Side-chain changes in a minibinder against ParB

The target is the bacterial protein ParB, or possibly one domain of it: MKRRSYAMLRAAAALAVLVVASPAWAELRGEVVRIIDGDTIDVLVDKQPVRVRLVDIDAPEKRQAFGERARQALAGMVFRRHVLVDEKDTDRYGRTLGTVWVNMELASRPPQPRNVNAAMVHQGMAWAYRFHGRAADPEMLRLEQEARGKRVGLWSDPHAVEPWKWRRESNNRRDEG

The starting design is a helical minibinder of 64 residues: SLLADLLRRLPTVDPRDRARLVRAVERTMRRGEDAFPVVRRFAADLPYKDRSQIKAALWAYEQA

The two are predicted to dock like this:
């Protein structure tokens, strides 16, 4: 019997417990140094830019109608501000998928953090993200429906096109031509 | 306390869960102990969105 097997089994059990507990508090903090589009930013963490995709929302693409307005709305909330990024996942390209929180400078005490992802949808600057035709997050869908009912942002234009449909149509045009 | 006030304002966390968390934090702070481990342990079993709000509240407390 190998002497290392018993020690490794006990250590592995302790490490496995610690590993299972640790991912719940994965987070990034830093200044927003670039706005790529209405759902993608660069956050400076330890002097390195980290690409963050705002999870559960889908903003108009950069070249899509309303794309620049969505980008500017996001910039108005976070550009050059210190943010908390609560990581949910990482995509296949290495982008952090997460919730972005900004600490509002309010006169009230205590300060109230703002969920930037939710604010983008509620202001009519993004859709709730769809996965297989269904909203990935029911609260984001509710906020989208409120923005539609108030006709704010995107919803002031009755011809708004969903970003996933726009992407599909753009791909078809490239394939045809 | 400031931390308890931030936690009372969590908008989508179940009100009963929120009240239990606030009481646990207040007990811990009355004993002169660090409340962050209590908050982290409580939040670890919550869905991502509830935990994210709690993370944001701890972050806001640190900035205060």
């Amino acid at each position: 019997m190998k002497r290392r097997s018993y020690a490794m089994l006990r250590a592995a059990a302790a490490l496995a417990v610690l590993v299972v507990a640790s991912p719940a508090w994965a987070e990034l903090r830093g200044e927003v140094v670039r706005i790529i589009d209405g759902d993608t930013i660069d956050v400076l963490v330890d002097k390195q830019p980290v690409r963050v995709r705002l999870v559960d929302i889908d903003a108009p693409e950069k070249r899509q109608a309303f794309g620049e307005r969505a980008r500017q709305a996001l910039a108005g909330m976070v550009f050059r501000r210190h943010v908390l990024v609560d990581e949910k996942d990482t995509d296949r390209y290495g982008r952090t998928l997460g919730t972005v929180w900004v600490n509002m400078e309010l006169a009230s005490r205590p300060p109230q953090p703002r969920n930037v992802n939710a604010a983008m949808v509620h202001q009519g600057m993004a859709w709730a993200y769809r996965f297989h035709g269904r909203a990935a997050d029911p609260e984001m869908l509710r906020l989208e429906q409120e923005a539609r009912g108030k006709r704010v942002g995107l919803w002031s234009d009755p011809h708004a096109v969903e970003p996933w449909k726009w992407r599909r149509e753009s791909n078809n045009r490239r394939d045809e031509g | 306390s400031l931390l308890a006030d931030l936690l009372r304002r969590l908008p989508t966390v179940d009100p009963r869960d929120r009240a239990r968390l606030v009481r646990a934090v207040e007990r811990t702070m009355r004993r002169g102990e660090d409340a962050f481990p209590v908050v982290r342990r409580f939040a670890a079993d919550l869905p991502y969105k509830d935990r994210s709000q709690i993370k944001a509240a701890l972050w806001a407390y640190e900035q205060a």

The binder lays its fourth helix across target strands that carry Arg29, Leu84, Asp86 and Trp101, a mix of charged and nonpolar side chains. Around them lie the target's Trp25, on a helix, and its loop residues Pro111, Pro113 and Asp137.

All structures and outcomes here are computed, and none has been confirmed by experiment. Each variant is made from, and compared with, the template, meaning the best binder so far.

Problem: What happens when binder Tyr48 is changed to Arg, Lys55 to Leu and Trp59 to Phe?

Solution: The variant is strongly disfavored by the calculation. In the template, Tyr48 hydrogen-bonds to the backbone of target Asp86 and Thr99, Lys55 forms a salt bridge with that Asp86, and Trp59 rests on a patch around target Leu84 and Trp101. The variant cannot be placed reliably, so its contacts are unknown and no single change can be blamed.

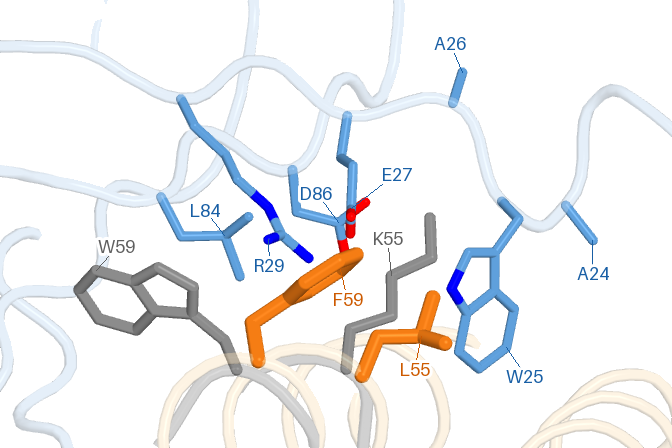
Trp59 to Phe and Lys55 to Leu are laid onto the template's pose near target Trp25, Leu84 and Asp86, with old side chains gray, new ones orange and target residues blue. Here and below, any dashes link polar atoms that lie close in one sampled model; only those that persist from model to model count as bonds in the text.

Problem: How does the binder fare with Ala43 to Leu, Lys49 to Glu and Trp59 to Gln?

Solution: It is far less likely to bind, by the model, and its position becomes uncertain. The template has Ala43 against target Trp25 and Lys49 paired with target Asp137. Glutamate might repel that aspartate, and glutamine lacks the broad ring of Trp59, but these effects cannot be separated here.

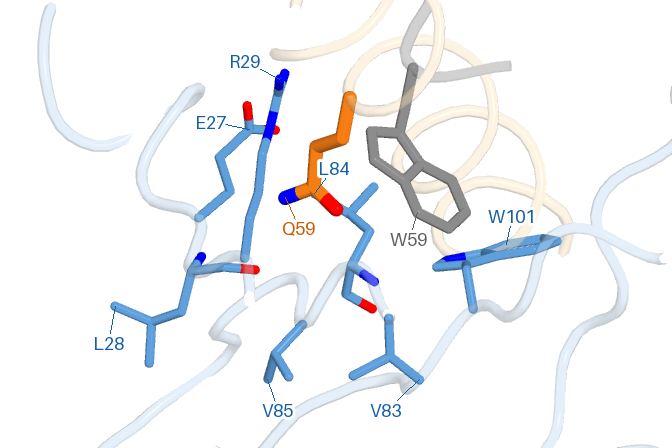
Trp59 to Gln is overlaid on the template's pose beside target Arg29, Leu84 and Trp101.

Problem: What does Ser52 to His do on its own?

Solution: The predicted effect is large and negative. Binder Ser52 hydrogen-bonds to target Asp86 and Trp101, whereas histidine yields no dependable complex. Its ring is probably too bulky for a space that suits a small hydroxyl group.

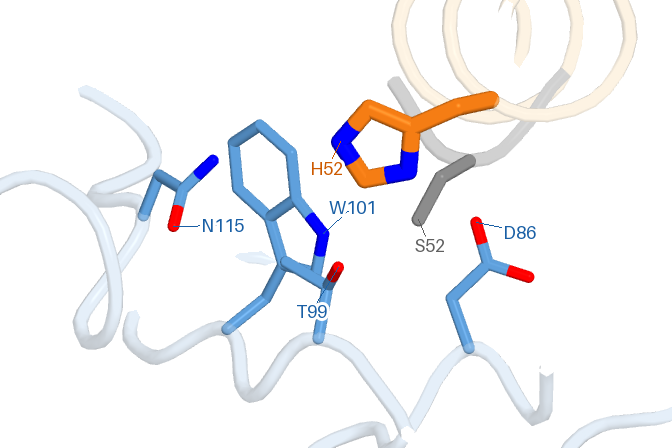
Ser52 to His is shown with target Asp86, Thr99 and Trp101.

Problem: What follows from changing Arg51 to Val?

Solution: The modelled interface deteriorates sharply. Binder Arg51 hydrogen-bonds to the backbone of target Ala24 and lies against target Trp25. Valine, short and nonpolar, keeps no steady contact. Binder Ala43 also leaves target Trp25, and binder Lys55 loses its hydrogen bond to target Ala24, which suggests that this whole edge loosens.

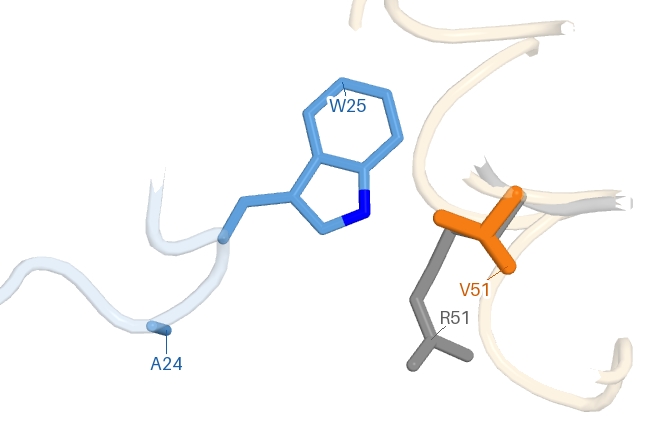
Arg51 to Val appears beside target Ala24 and Trp25.

Problem: Does changing Glu62 to Asp make a difference?

Solution: It is expected to reduce affinity. Binder Glu62 forms a salt bridge with target Arg29, which aspartate only grazes. The charge is the same, so shorter reach is the likely cause.

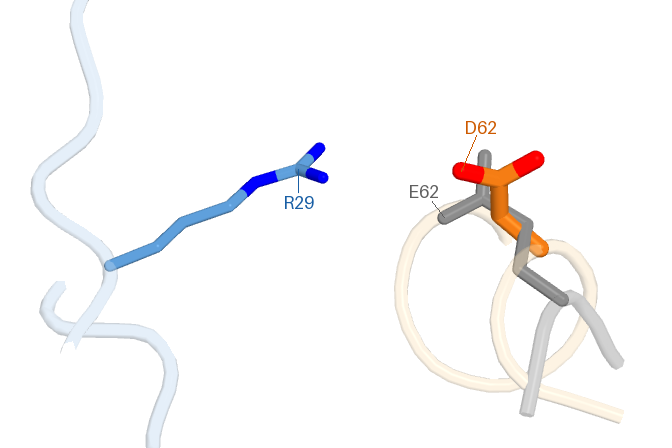
Glu62 to Asp is drawn with target Arg29.

Problem: What is the effect of Leu6 to Val, Tyr61 to Glu and Glu62 to Met together?

Solution: The modelled interface improves, and this variant replaces the starting design as the template. The binder shifts, and its residues 2, 6 and 9 leave target Pro110 while its Ala43 leaves target Trp25. Position 61 has no steady contact before or after, and Met62 only brushes target Arg29. Binder Asp34 now makes the salt bridge to that arginine, and binder Phe36 settles against target Glu27 and Arg29. These gains plausibly outweigh the losses, though no one change can be credited.

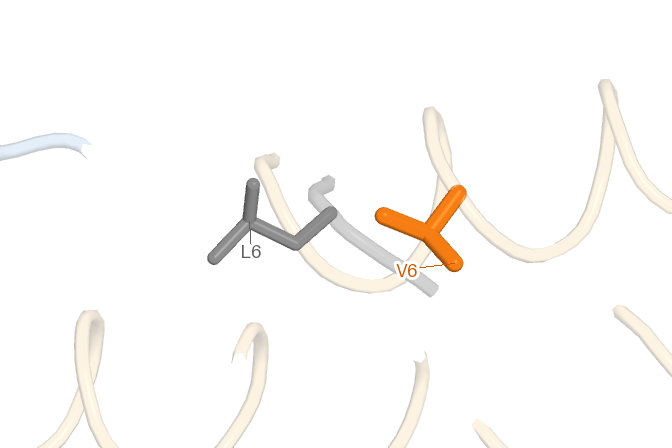
Leu6 to Val is shown with the old binder laid onto the new pose and no target residue near enough to draw.

Problem: How does this template respond to Arg40 to Phe?

Solution: The calculation heavily disfavors the change. Binder Arg40, on the third helix, forms a salt bridge with target Glu27 in the shifted pose. Phenylalanine has no charge to offer, which may be why the variant finds no convincing placement.

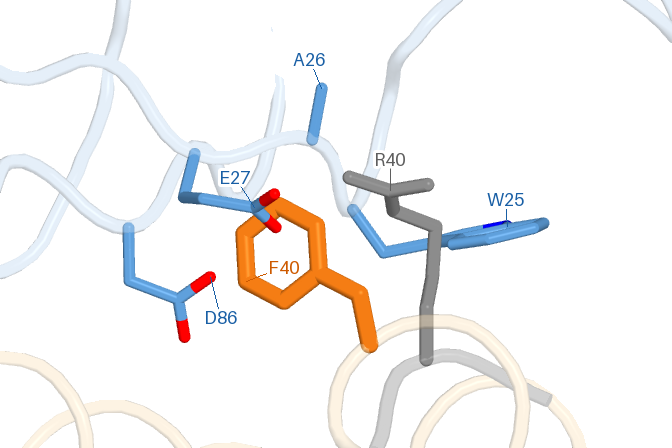
Arg40 to Phe is superimposed on the template's pose near target Trp25 and Glu27.

Problem: What comes of Ser52 to Lys?

Solution: Predicted affinity falls steeply, and no reliable pose emerges. Lysine could in principle pair with target Asp86, but it is probably too long to fit where serine bonds to target Asp86 and Trp101.

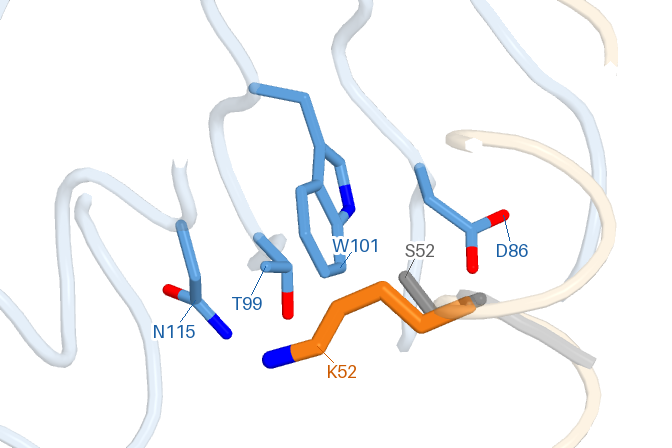
Ser52 to Lys is laid onto the template's pose among target Asp86, Thr99 and Trp101.

Problem: What about Glu33 to Arg, in a binder loop?

Solution: By the model, this variant is much less likely to bind. Glu33 has no steady target contact and the variant's placement is uncertain, so the contacts do not explain the result. The reversed charge might disturb the neighboring bridge between binder Asp34 and target Arg29.

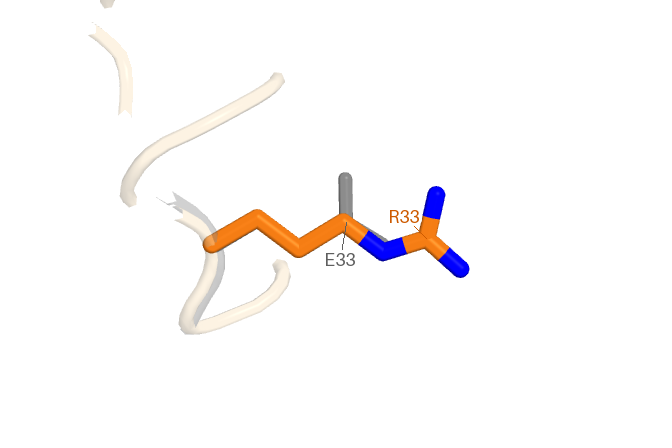
Glu33 to Arg is overlaid on the template's pose, with no target residue close enough to show.

Problem: How does Gln53 to Leu compare with the template?

Solution: The predicted effect is about neutral, and the change is not kept. Both side chains lie against target Trp101, so the glutamine amide seems dispensable. Binder Tyr48 gains contact with target Glu87, without evident benefit.

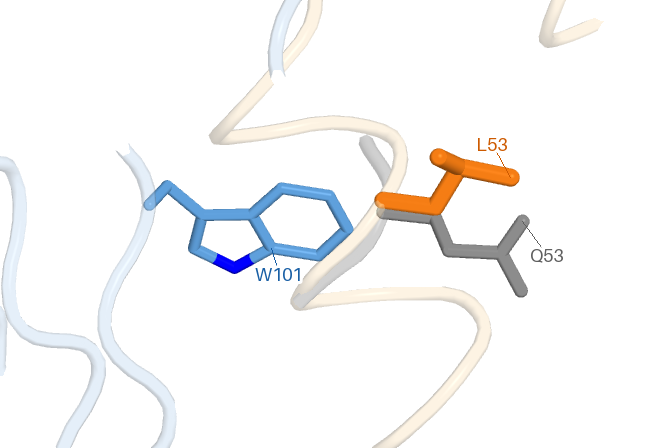
Gln53 to Leu is shown next to target Trp101.

Problem: What results from Val6 to Ala, Ser52 to Gln and Lys55 to Leu?

Solution: A large loss of affinity is expected, and the binder cannot be positioned with confidence. Val6 has no steady target contact in the template, but Lys55 forms salt bridges with target Glu27 and Asp86 and hydrogen-bonds to the backbone of target Trp25. A leucine side chain can do neither, and glutamine may crowd the Ser52 site. Either could account for the loss.

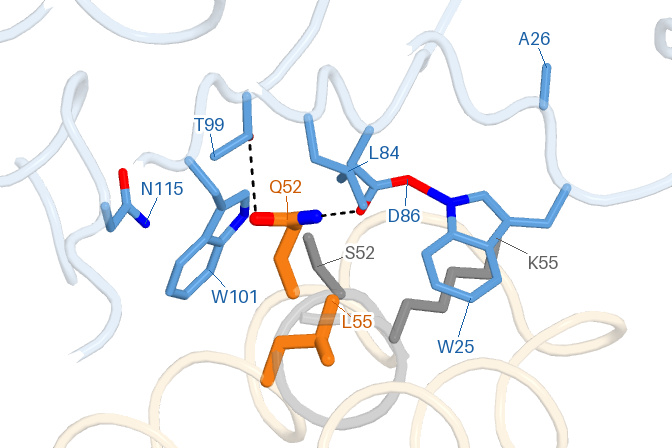
Ser52 to Gln and Lys55 to Leu appear with target Trp25, Asp86 and Trp101.

Problem: How do Val38 to Asp, Ala44 to Lys and Trp59 to Phe act together?

Solution: Their predicted effect is strongly negative, with no trustworthy complex. Among the original residues, only Trp59 steadily touches the target, and phenylalanine would cover less of its patch. Aspartate could also destabilize the binder's third helix, so the cause remains open.

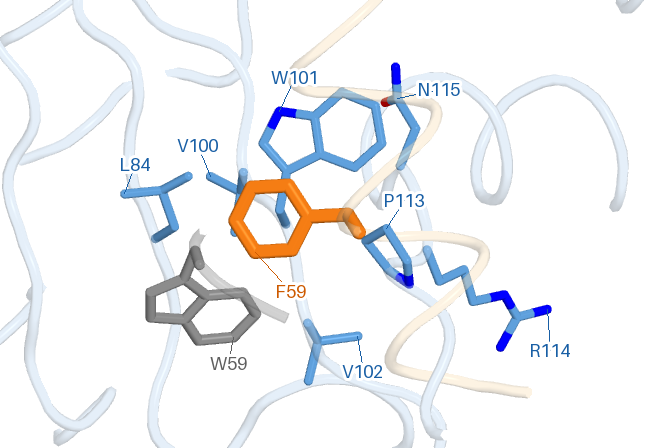
Trp59 to Phe is placed on the template's pose near target Leu84, Trp101 and Val102.

Problem: What does the model make of Tyr48 to Arg, Ser52 to Gln and Trp59 to Phe?

Solution: It rates the variant far less likely to bind and leaves its pose unresolved. Each change replaces a fourth-helix residue that meets the target strands, so the hydrogen bonds around target Asp86 and the packing around target Leu84 may fail together.

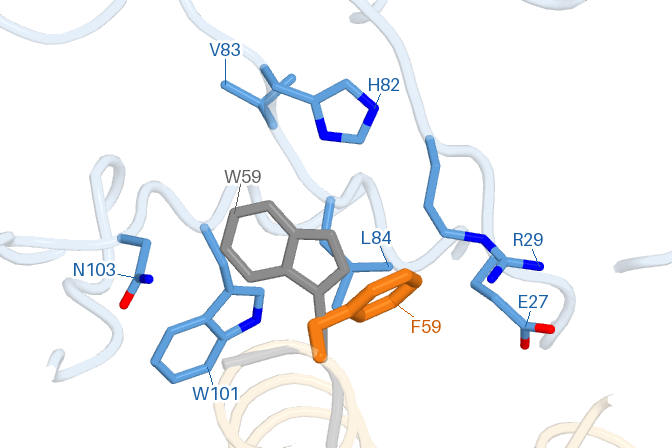
Trp59 to Phe is superimposed on the template's pose by target Arg29, His82, Leu84 and Trp101.

Problem: What happens with Gln53 to Gly?

Solution: The modelled interface deteriorates. Glycine hardly reaches target Trp101, and a new contact between binder Leu2 and target Pro110 does not compensate. Since leucine is tolerated here, the position seems to need a side chain that covers the ring or supports the helix.

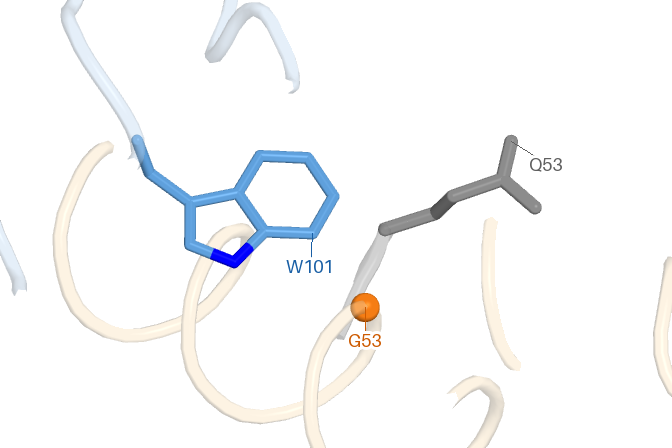
Gln53 to Gly is drawn beside target Trp101.

Problem: What happens with Ala60 to Leu?

Solution: The change is favored by the calculation and joins the template. Alanine touches only target Pro113, while leucine also reaches target Asn103, Pro111 and Gln112. Binder Ser52 gains packing against target Trp101, and binder Trp59 gives up target Asn103. The larger nonpolar side chain probably fills spare room beside the target loop.

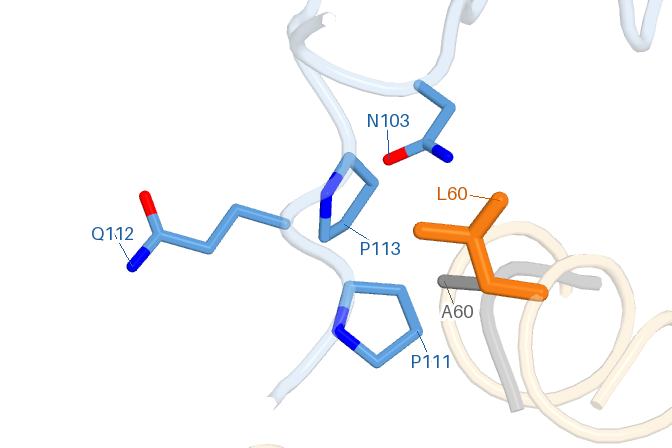
Ala60 to Leu is shown with target Asn103, Pro111, Gln112 and Pro113.

Problem: How does the binder fare with Ala44 to Pro, Tyr48 to Arg and Trp59 to Phe?

Solution: The set is expected to reduce affinity greatly, and it gives no credible pose. Ala44 has no steady target contact, though proline could reshape its loop. Arginine may suit target Lys88 poorly compared with the tyrosine ring, and phenylalanine offers less surface than tryptophan. Their separate shares are unknown.

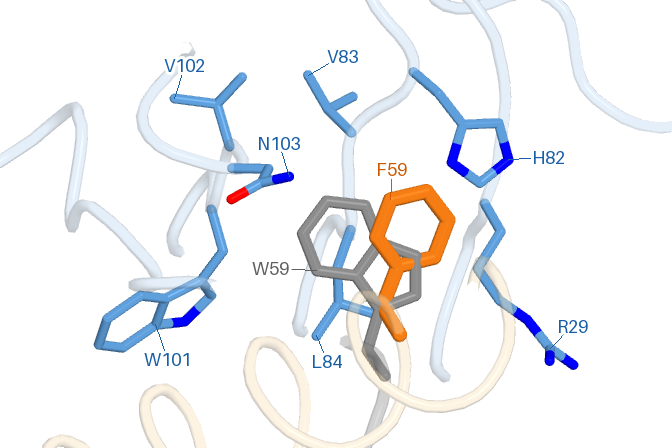
Trp59 to Phe is laid onto the template's pose near target Val83, Leu84 and Trp101.

Problem: What is the outcome of Ser52 to Phe?

Solution: The calculation strongly disfavors it and cannot settle the binder's position. Phenylalanine lacks the hydroxyl that bonds to target Asp86 and Trp101. Histidine and lysine fare similarly despite their different chemistry, which points to size as the shared difficulty.

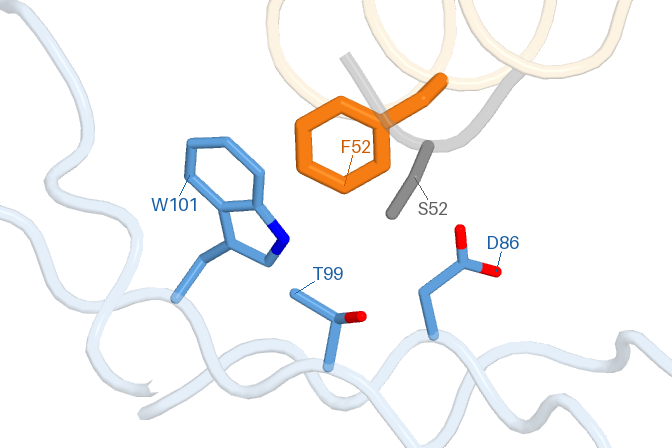
Ser52 to Phe appears among target Asp86, Thr99 and Trp101.

Problem: What does Trp59 to Gln do alone?

Solution: The predicted effect is severely negative, and the pose becomes unreliable. In the template, Trp59 spans target Arg29, His82, Val83, Leu84, Trp101 and Val102. A smaller, flexible, polar side chain presumably cannot replace that flat surface, and here the loss traces to this position alone.

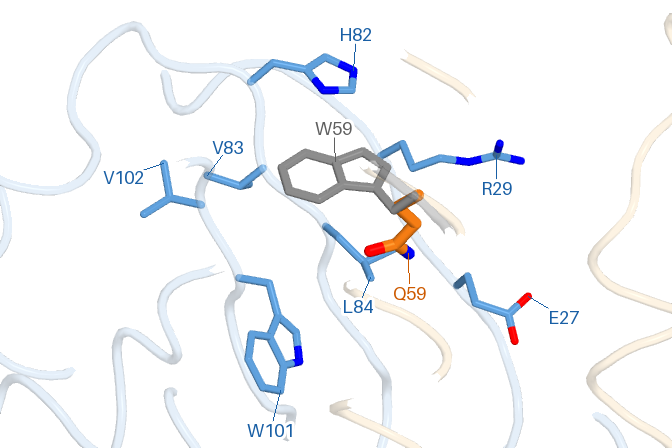
Trp59 to Gln is overlaid on the template's pose beside target Arg29, Leu84 and Trp101.

The best design overall, predicted to bind better than the start, carries Leu6 to Val, Ala60 to Leu, Tyr61 to Glu and Glu62 to Met: SLLADVLRRLPTVDPRDRARLVRAVERTMRRGEDAFPVVRRFAADLPYKDRSQIKAALWLEMQA

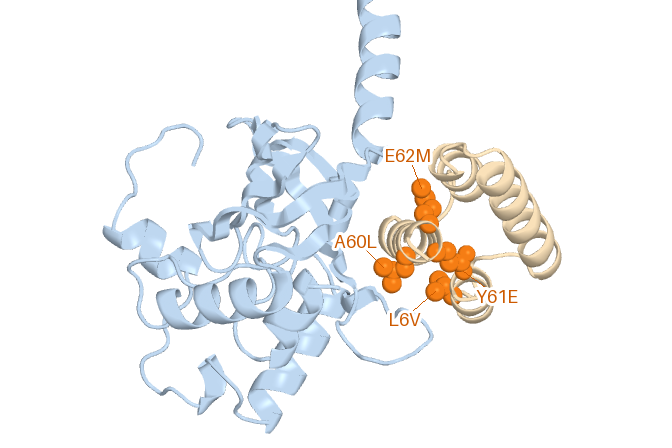
The final complex is shown with the target pale blue, the binder pale orange and the side chains that differ from the start as orange spheres.

Against this target, the predictions favor a binder helix with a small hydrogen-bonding serine at 52 and a broad tryptophan at 59, both facing the strands. They also favor leucine over alanine at 60, beside the target's proline-rich loop, and accept glutamine or leucine at 53, against target Trp101. Binder Tyr48 and Lys55 engage target Asp86, and binder Lys49 pairs with target Asp137. These look worth keeping, although they are changed only in combinations.

At the edge of the site, the modelled interface favors complementary charges, with binder Arg40 opposite target Glu27 and an acidic residue within reach of target Arg29. Binder Asp34 fills that role in the final pose, with Phe36 packed alongside. The predictions argue against bulk at 52, glycine at 53, glutamine at 59, phenylalanine at 40, arginine at 33 and, at least in the starting pose, valine at 51.